# A minibinder for a YhcH/YjgK/YiaL family protein, one substitution at a time

Our target is a YhcH/YjgK/YiaL family protein from Parafannyhessea umbonata. The site we are looking at is built mostly from strands and loops, with aromatic side chains set among charged ones.

Here is the target: MIVATLDHLDTNDLTGKRFREAFDWIASQDLEALTPGRHDIDGDAVFANVFEFDTVPADQKHYEAHRRYYDIHFLISGEEKIGVAPVAELEPLQEFDDENDFCLYGESDHASWVVLRPGEFCVTPPEDAHKPGCAVGEPAPLKKICLKVAVG

And here is our starting minibinder, 89 residues long: GLRVEIKIAKGVSAVILFASKLKKGDEVTIQAEKGSEPMVSMKANGLEELEEKFKEFMKKLKENFGITDIKPEEIFEKVKKIVEEAKKQ

Modelled complex:
Amino acid sequence: MIVATLDHLDTNDLTGKRFREAFDWIASQDLEALTPGRHDIDGDAVFANVFEFDTVPADQKHYEAHRRYYDIHFLISGEEKIGVAPVAELEPLQEFDDENDFCLYGESDHASWVVLRPGEFCVTPPEDAHKPGCAVGEPAPLKKICLKVAVG
Amino acid sequence: GLRVEIKIAKGVSAVILFASKLKKGDEVTIQAEKGSEPMVSMKANGLEELEEKFKEFMKKLKENFGITDIKPEEIFEKVKKIVEEAKKQ
Repeated sequence: MIVATLDHLDTNDLTGKRFREAFDWIASQDLEALTPGRHDIDGDAVFANVFEFDTVPADQKHYEAHRRYYDIHFLISGEEKIGVAPVAELEPLQEFDDENDFCLYGESDHASWVVLRPGEFCVTPPEDAHKPGCAVGEPAPLKKICLKVAVG
Repeated sequence: GLRVEIKIAKGVSAVILFASKLKKGDEVTIQAEKGSEPMVSMKANGLEELEEKFKEFMKKLKENFGITDIKPEEIFEKVKKIVEEAKKQ
């Protein structure tokens, strides 16, 4: 499950070395035993953040985007709804945070929505803003991995 | 619903979320976010439960993400004040 623009089809090659490192790492893990926090895979080129949190209504979340990384949103338990819209179509809510590699964005009136269940993932490139942590129905706990794959 | 944000570290915010129609005893959600990605969340009803859940919330931030050396008592007092003011109507 991939969300991308036609201008960036060549940058969404999921068979590249860094993407293979990310997917091989997931396949090698005991997912239920993964501890929350950062896990290094290939230094800053490929790493994982393991999160445990409760989802919230989508209208209480902001869109975000990163410049230096692709995100792989992989669900371990529970369910997550993620909004996706082109960064170019959204109003920034702040200056880009270079140190933390993000910006927050306003709402979209025609975003795409992805519903992830355990074992499912979606990839968001830098040009696609995403609204993570949204409840599919009622707010509920989940466990997920957000893998970071460096651009370039 | 209502969303109130408190900066707690570089690039990390505590976000206080209320139901759209708050009543006494209604649930309050607090999430730590880096950007828009939630890191830790808690839910609480009433001030006693809020304080207990907040201690666990700060412990998880420290243990799992290395978020330290912010003044948890000052942040809690701000959270408590916001929650109390939102419920007084």

A script picks each substitution and makes it on the baseline, meaning the best design so far. Every structure and binding effect I describe is a computed estimate that experiments would still have to confirm.

## p.Met39Glu

Let's begin on the binder's fourth strand, where Met39 rests against the target's Phe51, and put in glutamate. The mutant is far inferior by the score, so methionine stays. The prediction cannot place this binder with confidence. Probably a carboxylate, which is costly to strip of water, makes a poor partner for an aromatic ring.

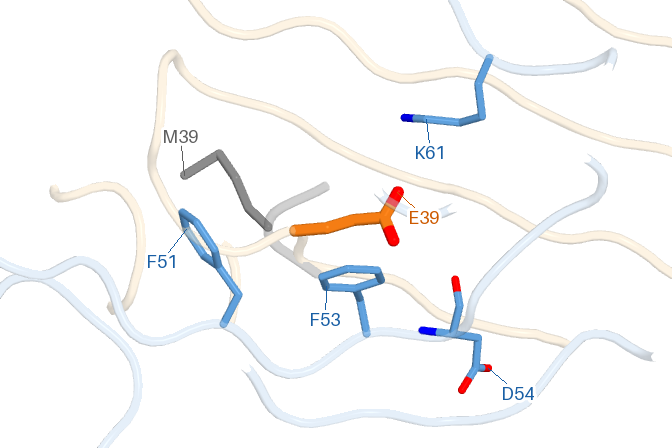
The p.Met39Glu mutant overlaid on the baseline pose, with the old side chain gray, the new one orange, and target Phe51, Phe53, Asp54 and Lys61 blue. Dashes in these pictures mark polar contacts in a single prediction; the text follows the consensus of the predictions, so the two can differ.

## p.Val12Gly

Val12, on the binder's second strand, has no consistent contact with the target, and here it becomes glycine. By the score, this is far inferior, and we keep valine. No reliable complex emerges. With no direct contact to lose, I suspect the fold: valine favors strands, whereas glycine loosens the backbone.

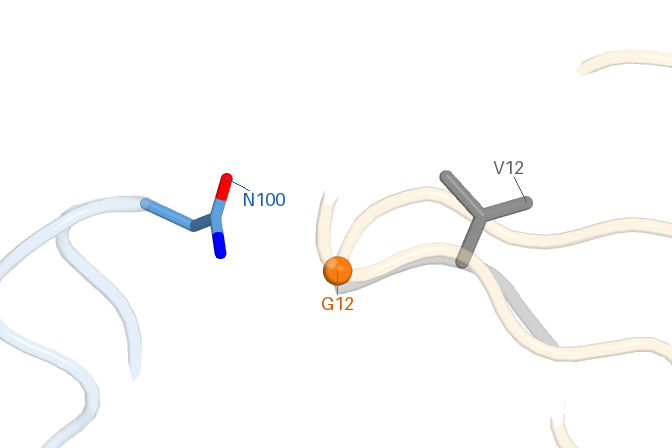
The p.Val12Gly mutant overlaid on the baseline pose, with target Asn100.

## p.Thr29Pro

Now proline replaces the binder's Thr29, a third-strand residue that also lacks a steady partner on the target. The result is far inferior by the score and is set aside. Its placement is uncertain. Proline has no backbone amide hydrogen to donate, so it plausibly disrupts the sheet that presents the contacting residues.

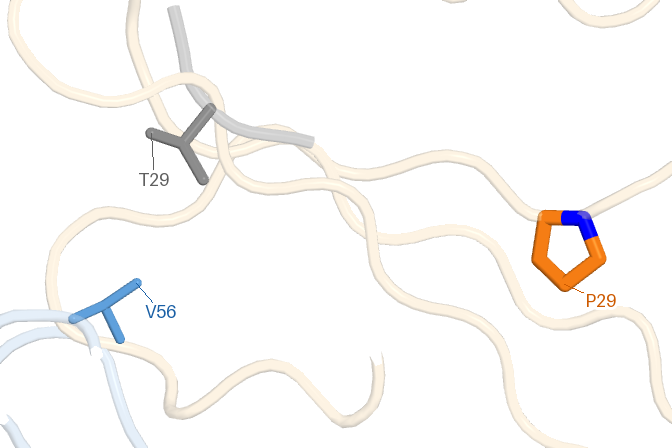
The p.Thr29Pro mutant overlaid on the baseline pose, with target Val56.

## p.Ser41Asn

Back on the fourth strand, binder Ser41 lies against target Phe53 and hydrogen-bonds to the backbone of target Asp54. What does asparagine do? It is far inferior by the score, and serine remains. We get no trustworthy arrangement to inspect, but the longer amide may not fit where a small hydroxyl reaches the backbone.

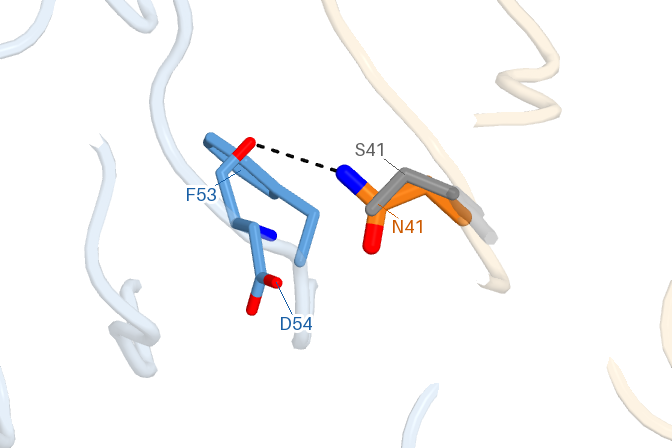
A close view of p.Ser41Asn with target Phe53 and Asp54.

## p.Phe65Tyr

On the binder's first helix, Phe65 sits against target Gly37 and Phe51. Substituting tyrosine adds a hydroxyl to that ring. This mutant is far inferior by the score, leaving the baseline unchanged. The complex is no longer confidently modelled, perhaps because the hydroxyl finds neither room nor a hydrogen-bond partner.

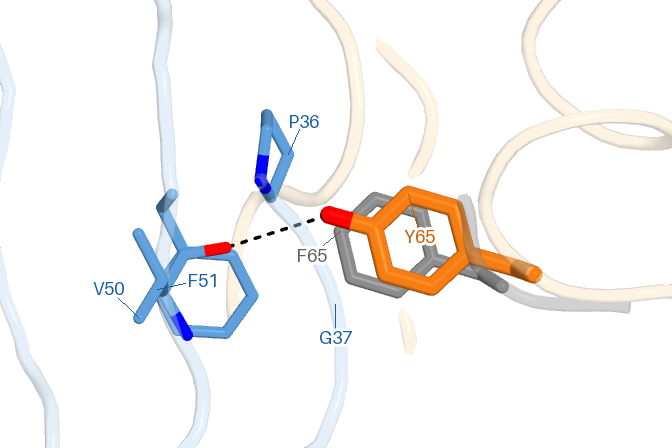
A close view of p.Phe65Tyr with target Pro36, Gly37, Val50 and Phe51.

## p.Lys43Arg

Binder Lys43, on the fourth strand, leans on target Asp54, and we exchange it for arginine. The two designs are about level by the score, so lysine stays. Arginine forms a salt bridge with Asp54, but binder Ser41 loses its hydrogen bond to that residue's backbone, and binder Pro38 comes away from target Gly133. The gain and the losses may simply cancel.

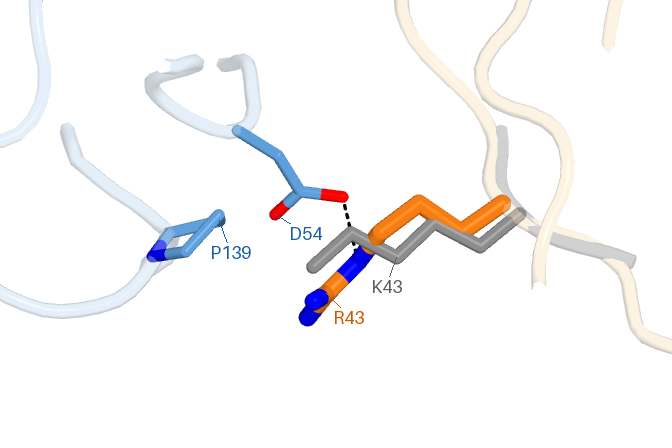
A close view of p.Lys43Arg with target Asp54 and Pro139.

## p.Asn64Phe

Asn64, on the binder's first helix, contacts Pro36 in a target loop. Suppose it becomes phenylalanine. That proves far inferior by the score, and we keep asparagine. No dependable binding geometry is predicted. Aromatic rings often pair well with proline, but this one may be too bulky for the space.

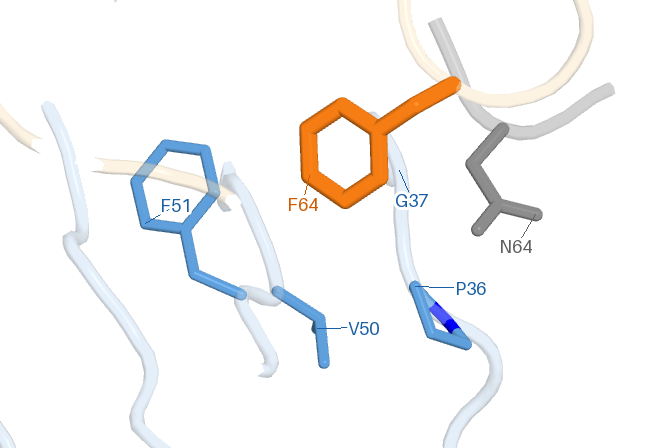
The p.Asn64Phe mutant overlaid on the baseline pose, with target Pro36, Gly37, Val50 and Phe51.

## p.Lys34Arg

On the binder's third strand, Lys34 rests against Asn100 in a target loop, and it changes to arginine. The mutant is superior by the score and becomes our baseline. Arginine meets the same Asn100, while binder Pro38 loses its contact with target Gly133. The broad guanidinium group might suit the neighboring amide, but the contacts do not explain the gain.

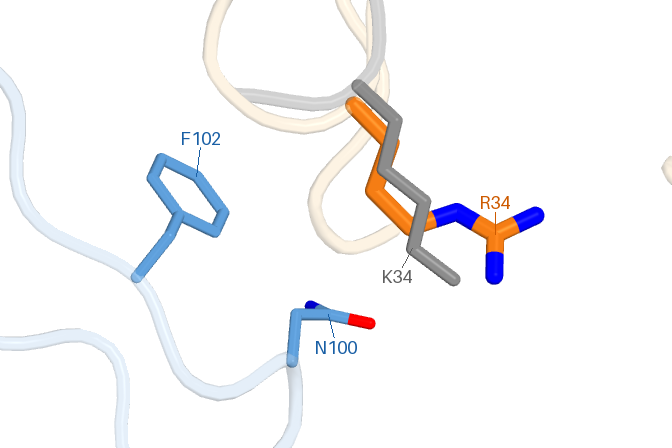
A close view of p.Lys34Arg with target Asn100 and Phe102.

## p.Pro38Ile

With Arg34 in place, we turn to binder Pro38, on the fourth strand against target Phe53, and substitute isoleucine. By the score it is far inferior, so proline is retained. The binder cannot be reliably positioned. Both side chains are nonpolar, which suggests that proline's compact ring or its backbone restraint is what matters.

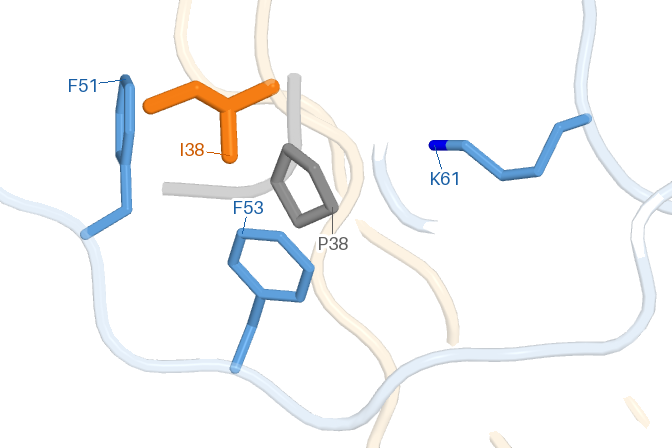
The p.Pro38Ile mutant overlaid on the baseline pose, with target Phe51, Phe53 and Lys61.

## p.Met39Phe

In this baseline, binder Met39 only grazes target Phe51 and Glu52. This time it becomes phenylalanine. The mutant is far inferior by the score and is dropped. The new ring does settle against Phe51, and binder Phe65 picks up target Pro36. However, binder Arg3 loses its hydrogen bond to target His62, and binder Arg34 and Ser36 lose their packing against target Asn100 and Pro132, respectively.

A rigid ring may make its own contact by shifting the rest of the interface. Taken with the glutamate mutant, this suggests a need for something both nonpolar and flexible.

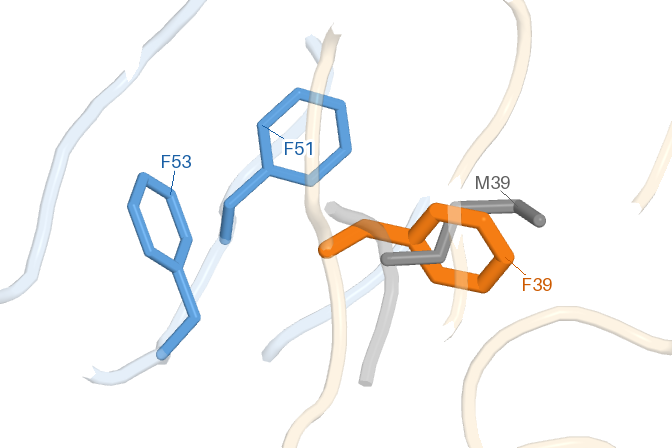
A close view of p.Met39Phe with target Phe51 and Phe53.

## p.Leu2Arg

Leu2, on the binder's first strand, just brushes target Gln60. What happens with arginine? It is superior by the score, and we carry it forward alongside Arg34. The contact with Gln60 remains marginal, so the interface offers no clear explanation. Arginine may be more comfortable in solvent, or may complement this acidic target from a distance.

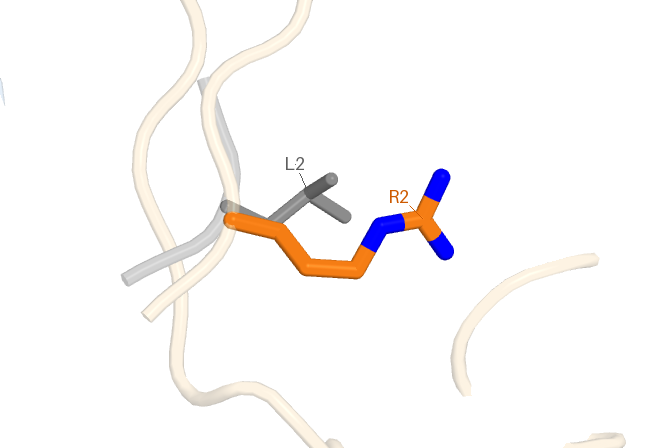
A close view of p.Leu2Arg, with no target residue near enough to draw.

## p.Phe65Asp

We return to binder Phe65, still against target Gly37 and Phe51, and substitute aspartate. This is inferior by the score, so phenylalanine stays. Aspartate scarcely reaches either partner. Binder Pro38 regains target Gly133, and binder Ser41 gains a hydrogen bond to the backbone of target Asp54, but binder Arg34 and Ser36 part from target Asn100 and Pro132. Considering tyrosine as well, I infer that this patch prefers a wholly nonpolar ring.

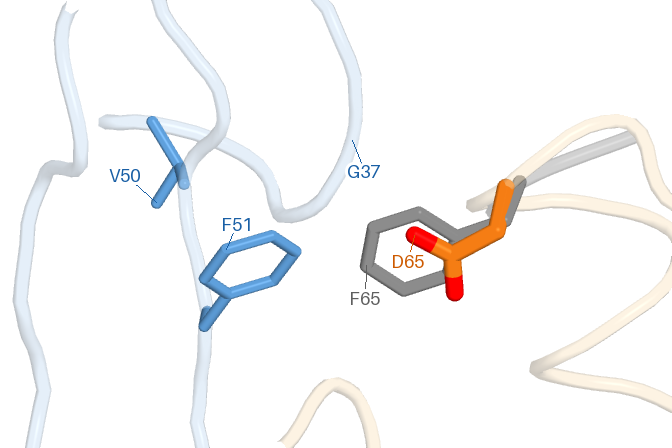
A close view of p.Phe65Asp with target Gly37, Val50 and Phe51.

## p.Glu37Gln

Binder Glu37, on the fourth strand, has several target neighbors: it lies against Phe51 and Pro132, forms a salt bridge with Lys144, and sits near Glu64 and Glu80. We replace it with glutamine. By the score the mutant is superior, and Gln37 joins the baseline.

Glutamine keeps the packing and hydrogen-bonds to Lys144. Binder Ser36 adds a hydrogen bond to target Lys61, and binder Pro38 now meets target Lys61 and Gly133, although binder Arg3 loses its bond to target His62 and binder Arg34 leaves target Asn100. The likely lesson is that relieving repulsion from nearby carboxylates can be worth more than a salt bridge.

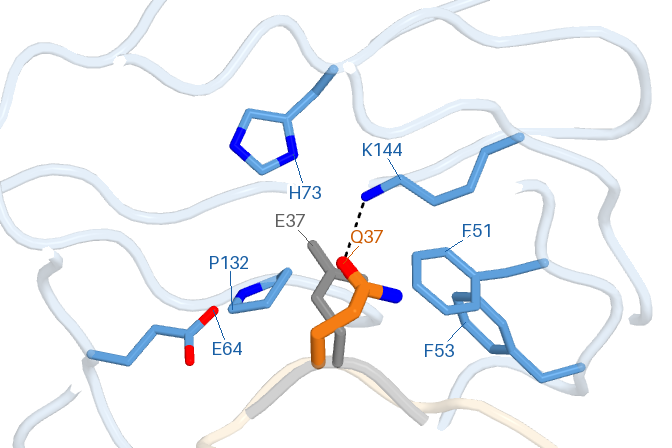
A close view of p.Glu37Gln with target Phe51, Phe53, Glu64, His73, Pro132 and Lys144.

## p.Ala14Ser

Ala14, on the binder's second strand, makes no lasting contact with the target, and here it becomes serine. The mutant is inferior by the score, and we keep alanine. Serine has no steady target contact either, so the interface does not account for this. A hydroxyl might disturb the binder's internal packing.

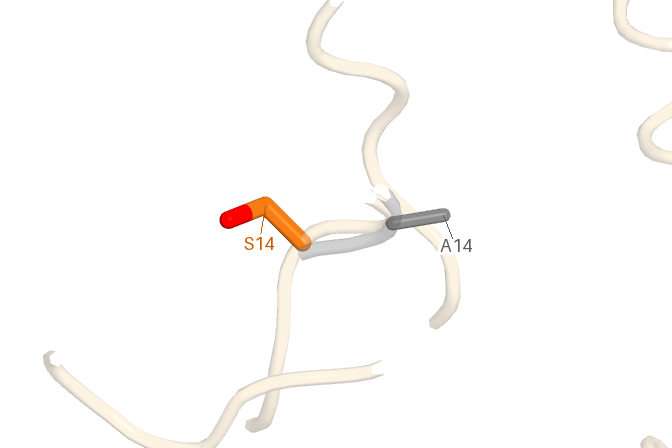
A close view of p.Ala14Ser, with no target residue near enough to draw.

## p.Gly11Lys

In a binder loop, Gly11 lightly touches target Asp97, Asn100 and Phe102. We give it a lysine side chain. That is inferior by the score, and glycine remains. Lysine settles against Asn100, but binder Arg3 loses its packing against target Gln60. Perhaps the loop needs glycine's backbone freedom, or the added bulk nudges the binder aside.

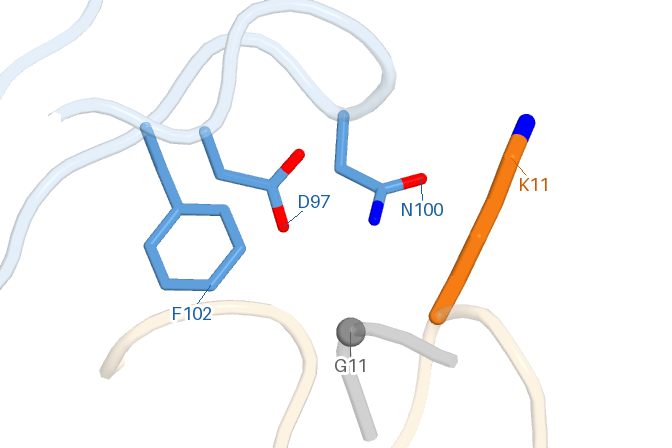
A close view of p.Gly11Lys with target Asp97, Asn100 and Phe102.

## p.Leu2Arg, p.Lys34Arg and p.Glu37Gln together

Our best design carries these three substitutions. It is far superior to the start by the score, and its interface is predicted with confidence.

Here is its sequence: GRRVEIKIAKGVSAVILFASKLKKGDEVTIQAERGSQPMVSMKANGLEELEEKFKEFMKKLKENFGITDIKPEEIFEKVKKIVEEAKKQ

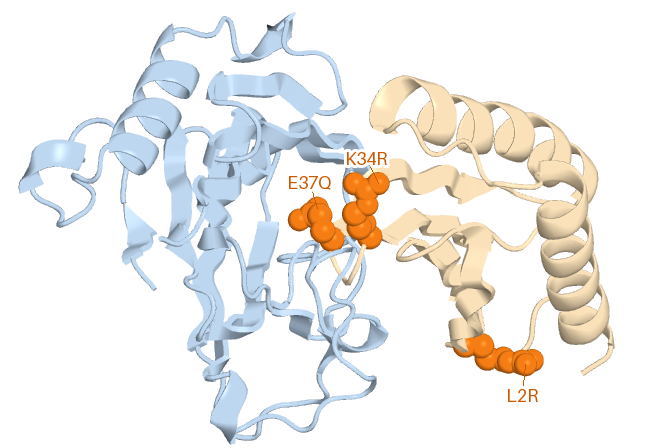
The whole final complex, with the target pale blue, the binder pale orange, and side chains that differ from the start as orange spheres.

So what does this target want? The predictions favor a binder whose fourth strand and first helix cover target Phe51 and Phe53. On the binder, that means a neutral amide at 37, proline at 38, flexible nonpolar methionine at 39, a small hydroxyl at 41 and phenylalanine at 65, with modestly sized asparagine beside it at 64.

Polar contacts surround that center in the model. Binder Ser36 hydrogen-bonds to target Lys61, His62 and Glu64. Binder Arg3 and Gln31 reach the target backbone at Gln60 and Asp54, while binder Glu33 and Lys10 form salt bridges with target Lys61 and Glu99. None of these binder positions is varied here, so their importance is inferred. Arginine is favored at binder positions 2 and 34 for less evident reasons, and lysine or arginine serves at 43.

The predictions disfavor negative charge near target Glu64 and Glu80, extra bulk at binder positions 38, 39, 41 and 64, and carboxylates or an added hydroxyl where nonpolar side chains meet target Phe51. They also favor keeping binder Gly11, Val12, Ala14 and Thr29, which have little contact with the target but probably hold the contacting surface in shape.